The target was a DUF3263 domain-containing protein from Actinomycetes.

Target sequence: MTASPADSSGRPVAPSTGALGERGTHLLDFERAWWKYAGSKDEGIREQFGMSTTRYYQALNALLDDPAAMAYDALLVKRLRRERDRRQRERSARRLQGR

Starting minibinder: SAAERRERALDQKIEQARGVLESLRAGDALSPEDRAALESLLAQIIDFIMTRGTPRAKRRLIRKLAEVLQ

Structure prediction before any mutation:
Amino acid sequence: MTASPADSSGRPVAPSTGALGERGTHLLDFERAWWKYAGSKDEGIREQFGMSTTRYYQALNALLDDPAAMAYDALLVKRLRRERDRRQRERSARRLQGR
Amino acid sequence: SAAERRERALDQKIEQARGVLESLRAGDALSPEDRAALESLLAQIIDFIMTRGTPRAKRRLIRKLAEVLQ
């Protein structure tokens, strides 16, 4: 008899912006605009999200692979993915050269 | 120092501009927001060169900017 047939949290998932969430939109909006208004990126990350830089990039990188992020801002996500892939290519190239 | 911190902040913004410019060369549209950010960054670099940085810092930023604009 402990089951709650109608609780306030039982609302069905709306098909709105919930796919990306407020955190996801905030991360992408910050990536788009931080360089216009923030003094440095690291300062902006701490001020806007209260996270370490390491945790920030972990969240951002996971978000870049989410189809909802592409639906939200395709041009930004394409640019960020390209930058991530380029950095990985550069890191791999340095390792192969053995310098 | 405050000048070294500003130089690093500008360096981070120039790297961001590189990504935007690469997208533009690939045929993507330049949003009004990105245009405004590029204009603001140019003004900040000019201000740093004219008022704050050491000759070495100025030369380094100018070279990096030239590389990004190729």
């Amino acid at each position: 008899m402990t089951a709650s047939p109608a609780d306030s949290s039982g609302r069905p998932v709306a098909p709105s912006t919930g796919a990306l969430g407020e955190r996801g939109t905030h991360l992408l909006d910050f990536e788009r605009a931080w360089w216009k208004y923030a003094g440095s990126k690291d300062e902006g990350i701490r001020e806007q999200f209260g996270m370490s830089t390491t945790r920030y990039y972990q969240a951002l990188n996971a978000l870049l692979d989410d189809p909802a992020a592409m639906a939200y801002d395709a041009l930004l996500v394409k640019r960020l993915r390209r930058e991530r892939d380029r950095r990985q290519r550069e890191r791999s190239a340095r390792r192969l050269q053995g310098r | 120092s405050a000048a070294e911190r500003r130089e690093r902040a500008l360096d981070q913004k120039i790297e961001q501009a590189r990504g935007v410019l690469e997208s533009l060369r690939a045929g993507d549209a330049l949003s009004p927001e990105d245009r405004a950010a590029l204009e603001s960054l140019l003004a900040q670099i000019i201000d740093f060169i004219m008022t704050r940085g050491t000759p070495r810092a100025k030369r380094r930023l100018i070279r990096k900017l030239a590389e990004v604009l190729q």

All structures here were computed, and every effect on binding reflects how a prediction model judged the interface rather than any measurement.

The first mutant, Q12G, removed a side chain in the binder's first helix that hydrogen-bonded to the backbone of target Lys41. It was a poorer predicted binder than the starting design, which remained the reference. Gly12 only grazed target Trp34, and the cost probably came from the lost bond and glycine's weak preference for helices.

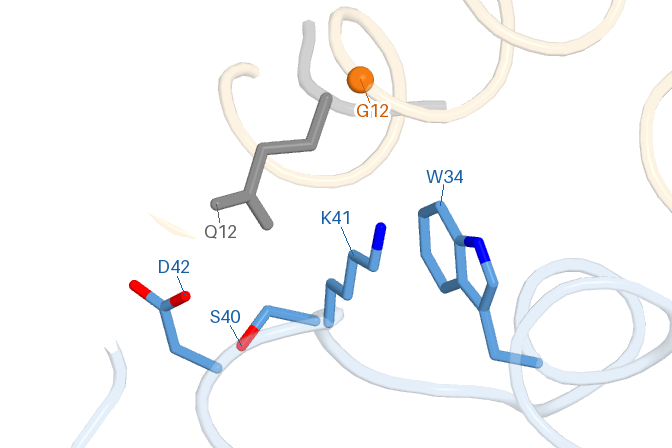
Q12G beside target Trp34, Ser40, Lys41 and Asp42, with the old side chain gray, the new one orange and target residues blue. These views use one predicted model apiece and draw its polar contacts as dashes; only those that persist from model to model count as bonds in the text.

D28A trimmed a binder loop residue that rested against target Leu75. This was predicted to be harmful. Ala28 had no lasting contact and the binder shifted, gaining a salt bridge from its Asp34 to target Lys36 but losing the links from its Gln12, Val20 and Glu22 to target Lys41, Arg79 and Arg86, respectively. The aspartate may have helped set the binder's position.

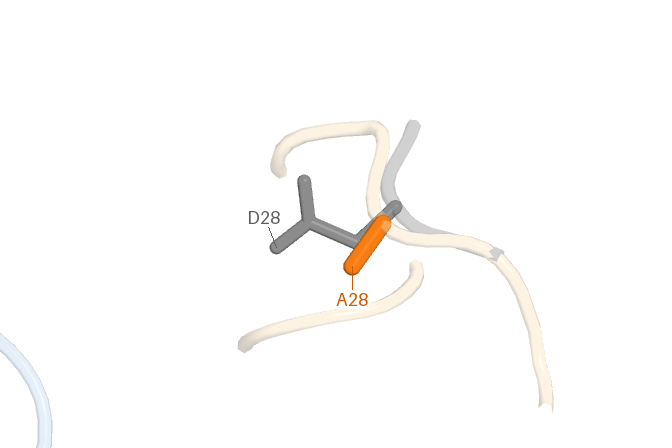
D28A, with the old binder laid onto the new pose.

K13N shortened a first-helix lysine that lay against target Trp34 and Trp35 and hydrogen-bonded to the backbone of target Ala38. The substitution was predicted to be severely damaging, and the binder could no longer be placed reliably. Asparagine was probably too short to cover the rings and still reach the backbone.

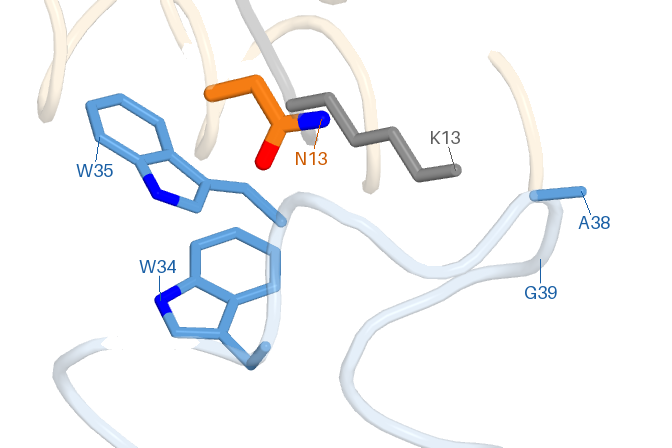
K13N with target Trp34, Trp35, Ala38 and Gly39.

In A9L+E33M, the first-helix alanine had touched target Ser40, and the second-helix glutamate had just brushed target Arg32. The pair was predicted to destabilize the complex greatly. No trustworthy binding mode emerged. Leucine may have been too large beside target Ser40, but the two effects could not be separated.

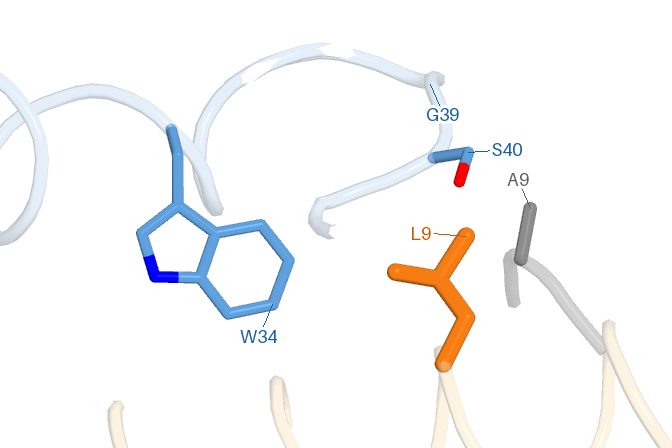
A9L with target Trp34, Gly39 and Ser40.

K13R+S23Y changed the lysine on the target's Trp34 and Trp35, along with a first-helix serine that hydrogen-bonded to target Arg82. This mutant was a far poorer predicted binder, with a placement too uncertain to interpret. A bulky tyrosine might not have fitted where serine did, although this pair alone could not assign the blame.

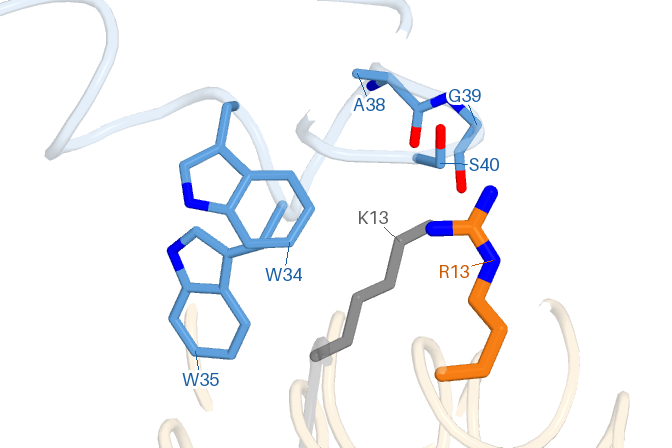
K13R laid onto the earlier design's pose, with target Trp34, Trp35, Ala38, Gly39 and Ser40.

Q16Y replaced a first-helix glutamine that contacted target Trp34 and Trp35 and hydrogen-bonded to the backbone of target Glu31. It was predicted to be helpful and became the reference. Tyr16 kept both tryptophan contacts, bonded to the backbone of target Arg32, and both leaned on and hydrogen-bonded to target Arg79. An aromatic ring with a polar tip apparently suited this mixed surface, enough to outweigh binder Val20 and Leu38 losing touch with target Trp35.

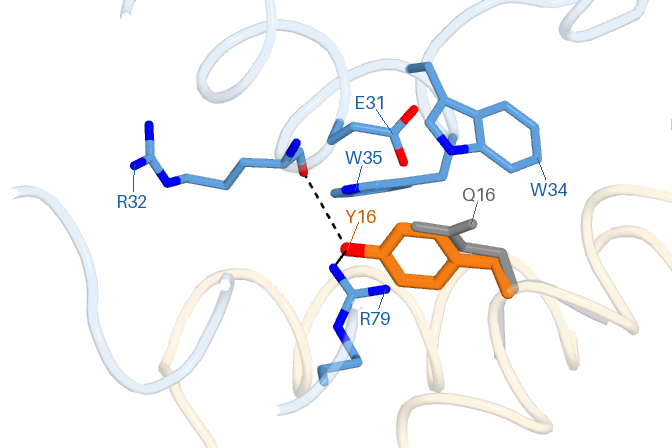
Q16Y among target Glu31, Arg32, Trp34, Trp35 and Arg79.

On the Tyr16 reference, E33K reversed the charge of a second-helix residue that now lay against target Arg32. The result was a poorer predicted binder. Lys33 still touched the arginine, but this brought positive charges together, making repulsion the likely cause.

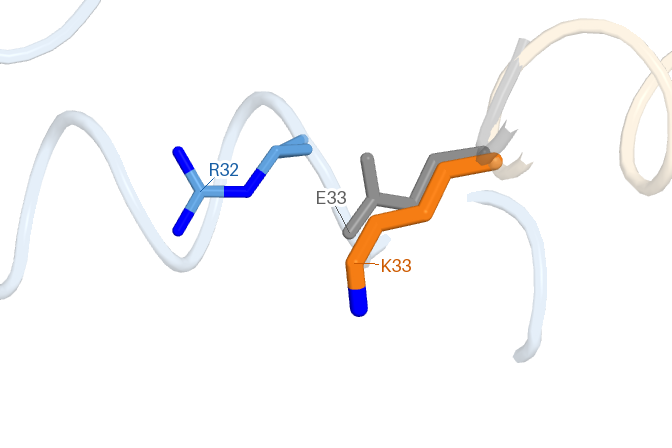
E33K next to target Arg32.

A37I enlarged a second-helix alanine that sat against target Trp35. The change was predicted to be damaging. Ile37 met the same ring, so the contacts gave no explanation, though a β-branched side chain may have fitted the helix less comfortably.

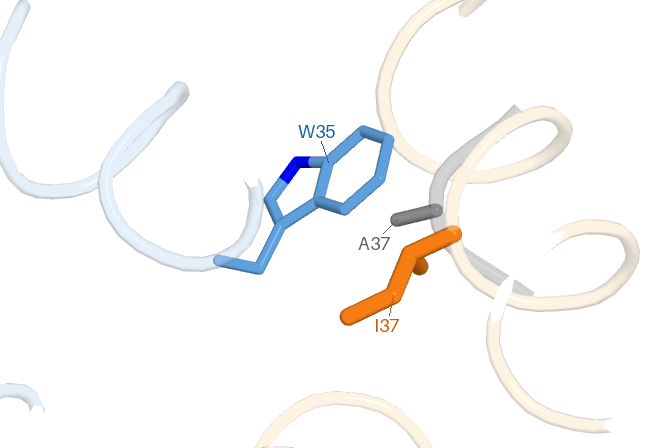
A37I next to target Trp35.

E33V put a small hydrophobic residue in place of the glutamate beside target Arg32. It was predicted to be harmless but no advantage, and the reference stood. Val33 kept the contact, while binder Gln12 lost a hydrogen bond to target Asp42. Taken with E33K, this suggested that position 33 could do without a negative charge but was ill suited to a positive one.

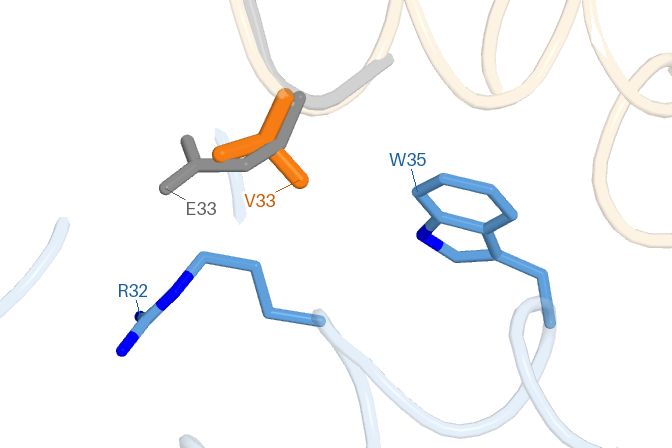
E33V with target Arg32 and Trp35.

G19H added a side chain where the first helix only skimmed target Arg79 and Glu83. It was predicted to destabilize the complex. His19 contacted both residues and hydrogen-bonded to the glutamate, but binder Tyr16 lost its bond to the backbone of target Arg32. The added bulk may have disturbed the fit around the tyrosine, a helical turn away.

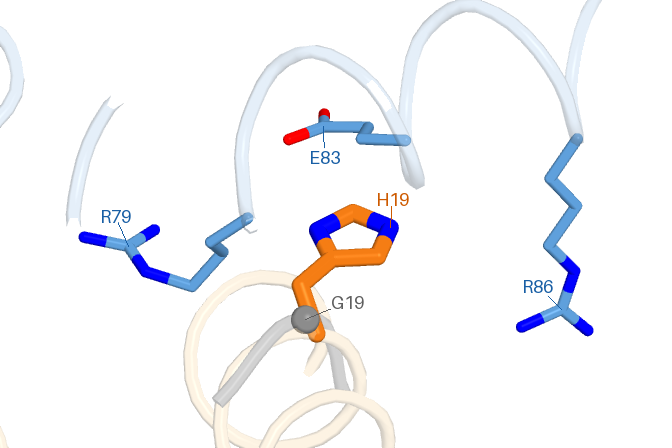
G19H with target Arg79, Glu83 and Arg86.

R5I replaced an arginine near the binder's N-terminus that made only glancing contact with target Glu43. Predicted binding was essentially unchanged, and the substitution was not kept. Ile5 was just as peripheral. The bond from binder Tyr16 to target Arg32 disappeared here too, so its loss alone was unlikely to explain G19H.

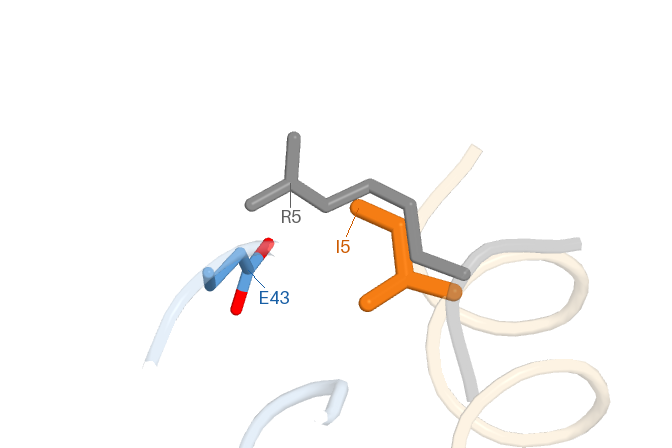
R5I near target Glu43.

R18Y+D28E altered a first-helix arginine that lay against the like-charged target Arg86, and the loop aspartate, which in this reference touched target Leu75 and formed salt bridges with target Lys78 and Arg82. Together they were predicted to be harmful. Tyr18 stayed against target Arg86 and binder Leu41 gained contact with target Trp35, but Glu28 retained only the Arg82 bridge. Looser anchoring of the loop would agree with D28A, although neither substitution was tested alone.

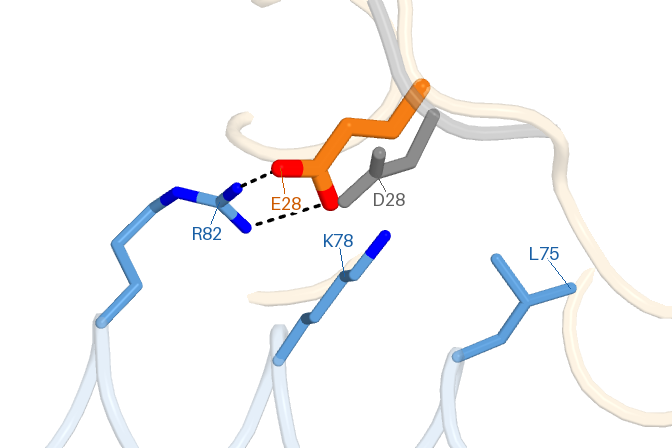
D28E with target Leu75, Lys78 and Arg82.

A36L+S40I placed larger hydrophobic side chains at two second-helix positions already touching target Trp35. The pair was predicted to be tolerated, without benefit, and was not carried forward. Both new residues met the same ring, as did binder Leu41, so extra bulk around it seemed to offer little.

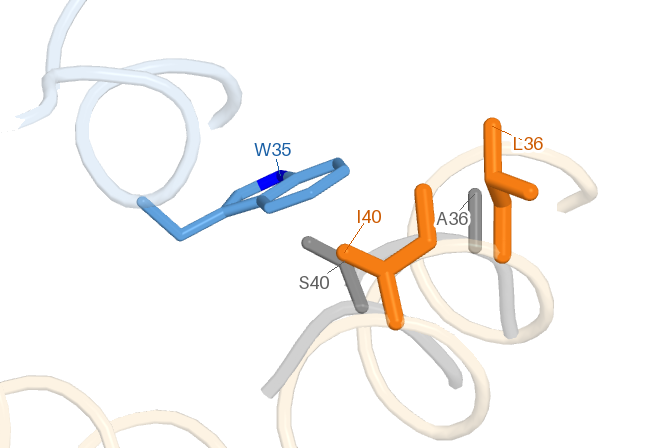
A36L+S40I around target Trp35.

R8I removed a first-helix arginine that formed a salt bridge with target Asp42. The predicted effect was neutral, leaving the reference in place. Ile8 scarcely reached target Ser40, and binder Gln12 also lost its bond to Asp42. These polar links were perhaps worth little because water competed for them.

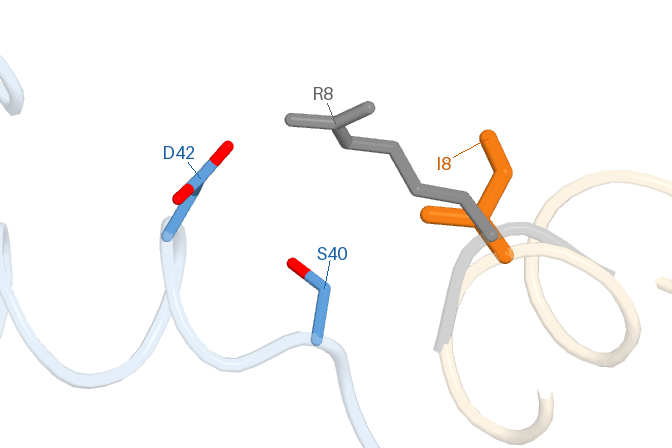
R8I with target Ser40 and Asp42.

In Q12W+R18D, the glutamine had touched target Trp34 and Lys41 and hydrogen-bonded to target Asp42 and the Lys41 backbone, while the arginine had rested on target Arg86. The mutant was a poorer predicted binder. Trp12 spread over target Trp34, Ser40, Lys41 and Tyr57 without those bonds, and Asp18 found no steady partner despite a charge opposite to Arg86. Binder Leu41 gained contact with target Trp35, but binder Arg8 lost its salt bridge and binder Lys13 left target Trp34. Broader packing apparently did not repay the losses, though either substitution could have been responsible.

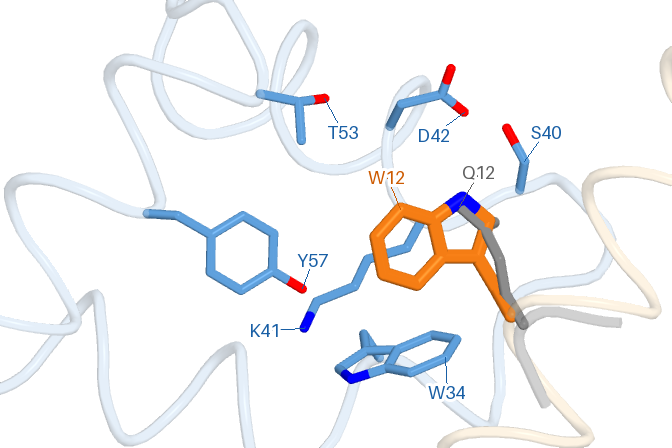
Q12W with target Trp34, Ser40, Lys41, Asp42, Thr53 and Tyr57.

K13R+I62R changed the lysine, which in this reference touched target Trp34 and bonded to the backbone of target Trp35 and Tyr37, and a third-helix isoleucine with no regular target contact. The combination was predicted to be advantageous and became the reference. Arg13 lay against both tryptophans and added a backbone bond to target Gly39, while Arg62 stayed out of the interface. Binder Gln12 gained contact with target Ser40 but lost its bond to Asp42, and binder Tyr16 lost its bond to target Arg32. Arginine's flat, donor-rich tip at position 13 was a plausible cause, though a contribution from Arg62 could not be excluded. The result also made S23Y the likelier problem in K13R+S23Y.

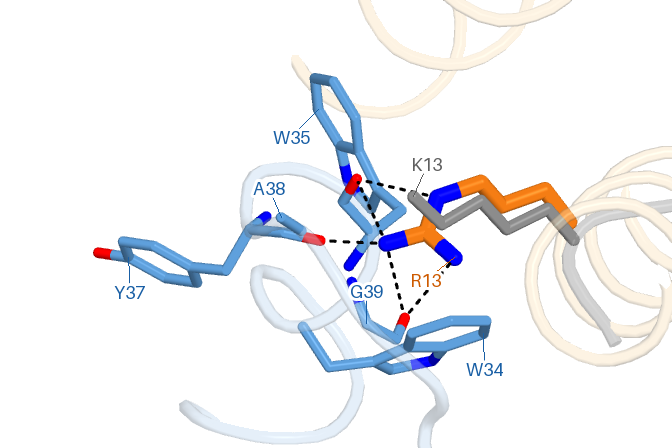
K13R with target Trp34, Trp35, Tyr37, Ala38 and Gly39.

A26T replaced an alanine late in the first helix that only brushed target Arg82. It was predicted to stabilize the complex and was kept. Thr26 made no closer contact, but elsewhere binder Tyr16 regained its backbone bond to target Arg32, binder Arg18 formed a salt bridge with target Glu83, and binder Ala9 moved from target Gly39 to Ser40. Binder Gln12 and Asp28 lost contact with target Ser40 and Leu75, respectively. The threonine's own contacts did not explain the gain, which may have come from a small resettling of the binder.

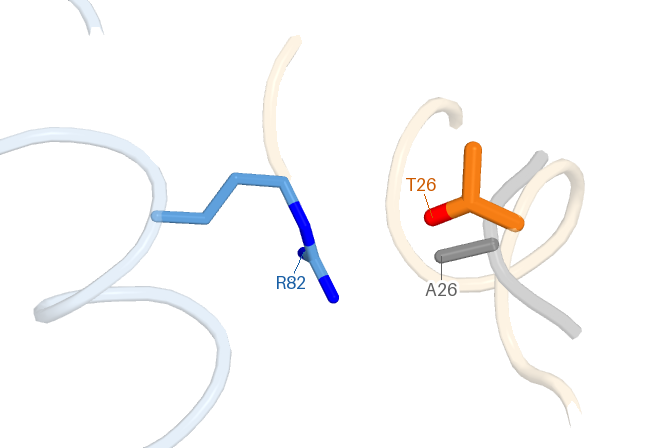
A26T near target Arg82.

The best design overall carried K13R+Q16Y+A26T+I62R and was a far better predicted binder than the start, with a confidently modelled interface.

Final sequence: SAAERRERALDQRIEYARGVLESLRTGDALSPEDRAALESLLAQIIDFIMTRGTPRAKRRLRRKLAEVLQ

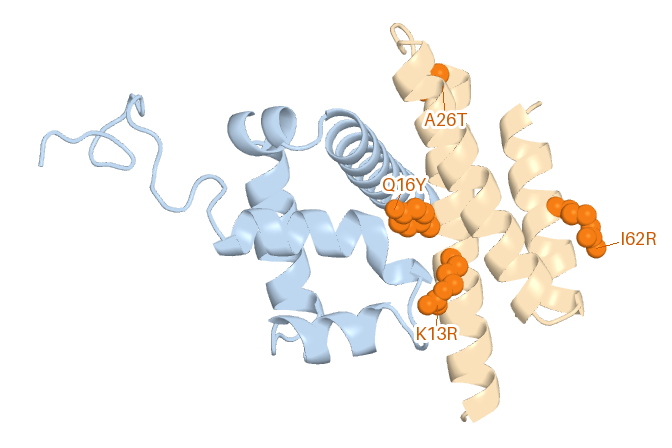
The whole final complex, with the target pale blue, the binder pale orange and side chains that differ from the start as orange spheres.

The predictions favored a binder that covered target Trp34 and Trp35 while hydrogen-bonding to the nearby backbone. The first helix did much of this, with glutamine at position 12, a long basic residue at 13 (arginine in the best design) and tyrosine at 16, which also reached target Arg79. Farther along, binder Val20 touched that arginine, and binder Glu15, Arg18 and Ser23 made polar links to target Arg86, Glu83 and Arg82, respectively. From the second helix, binder Leu41, Gln44, Ile45 and Phe48 gathered around target Trp35, while binder Asp34 and Leu38 met target Leu75. The predictions also favored threonine at binder position 26 and aspartate at 28, whereas Arg62 was never assessed alone.

They disfavored shortening binder residues 12, 13 or 28, adding bulk at 19 or 37, and placing a positive charge at 33 beside target Arg32. Large residues at 9, 12 and 23 were suspect too, though only from paired substitutions. Hydrophobic replacements at 5, 8, 33, 36 and 40 brought no predicted gain, which suggested that this target rewarded packing combined with well-placed hydrogen bonds more than added nonpolar surface.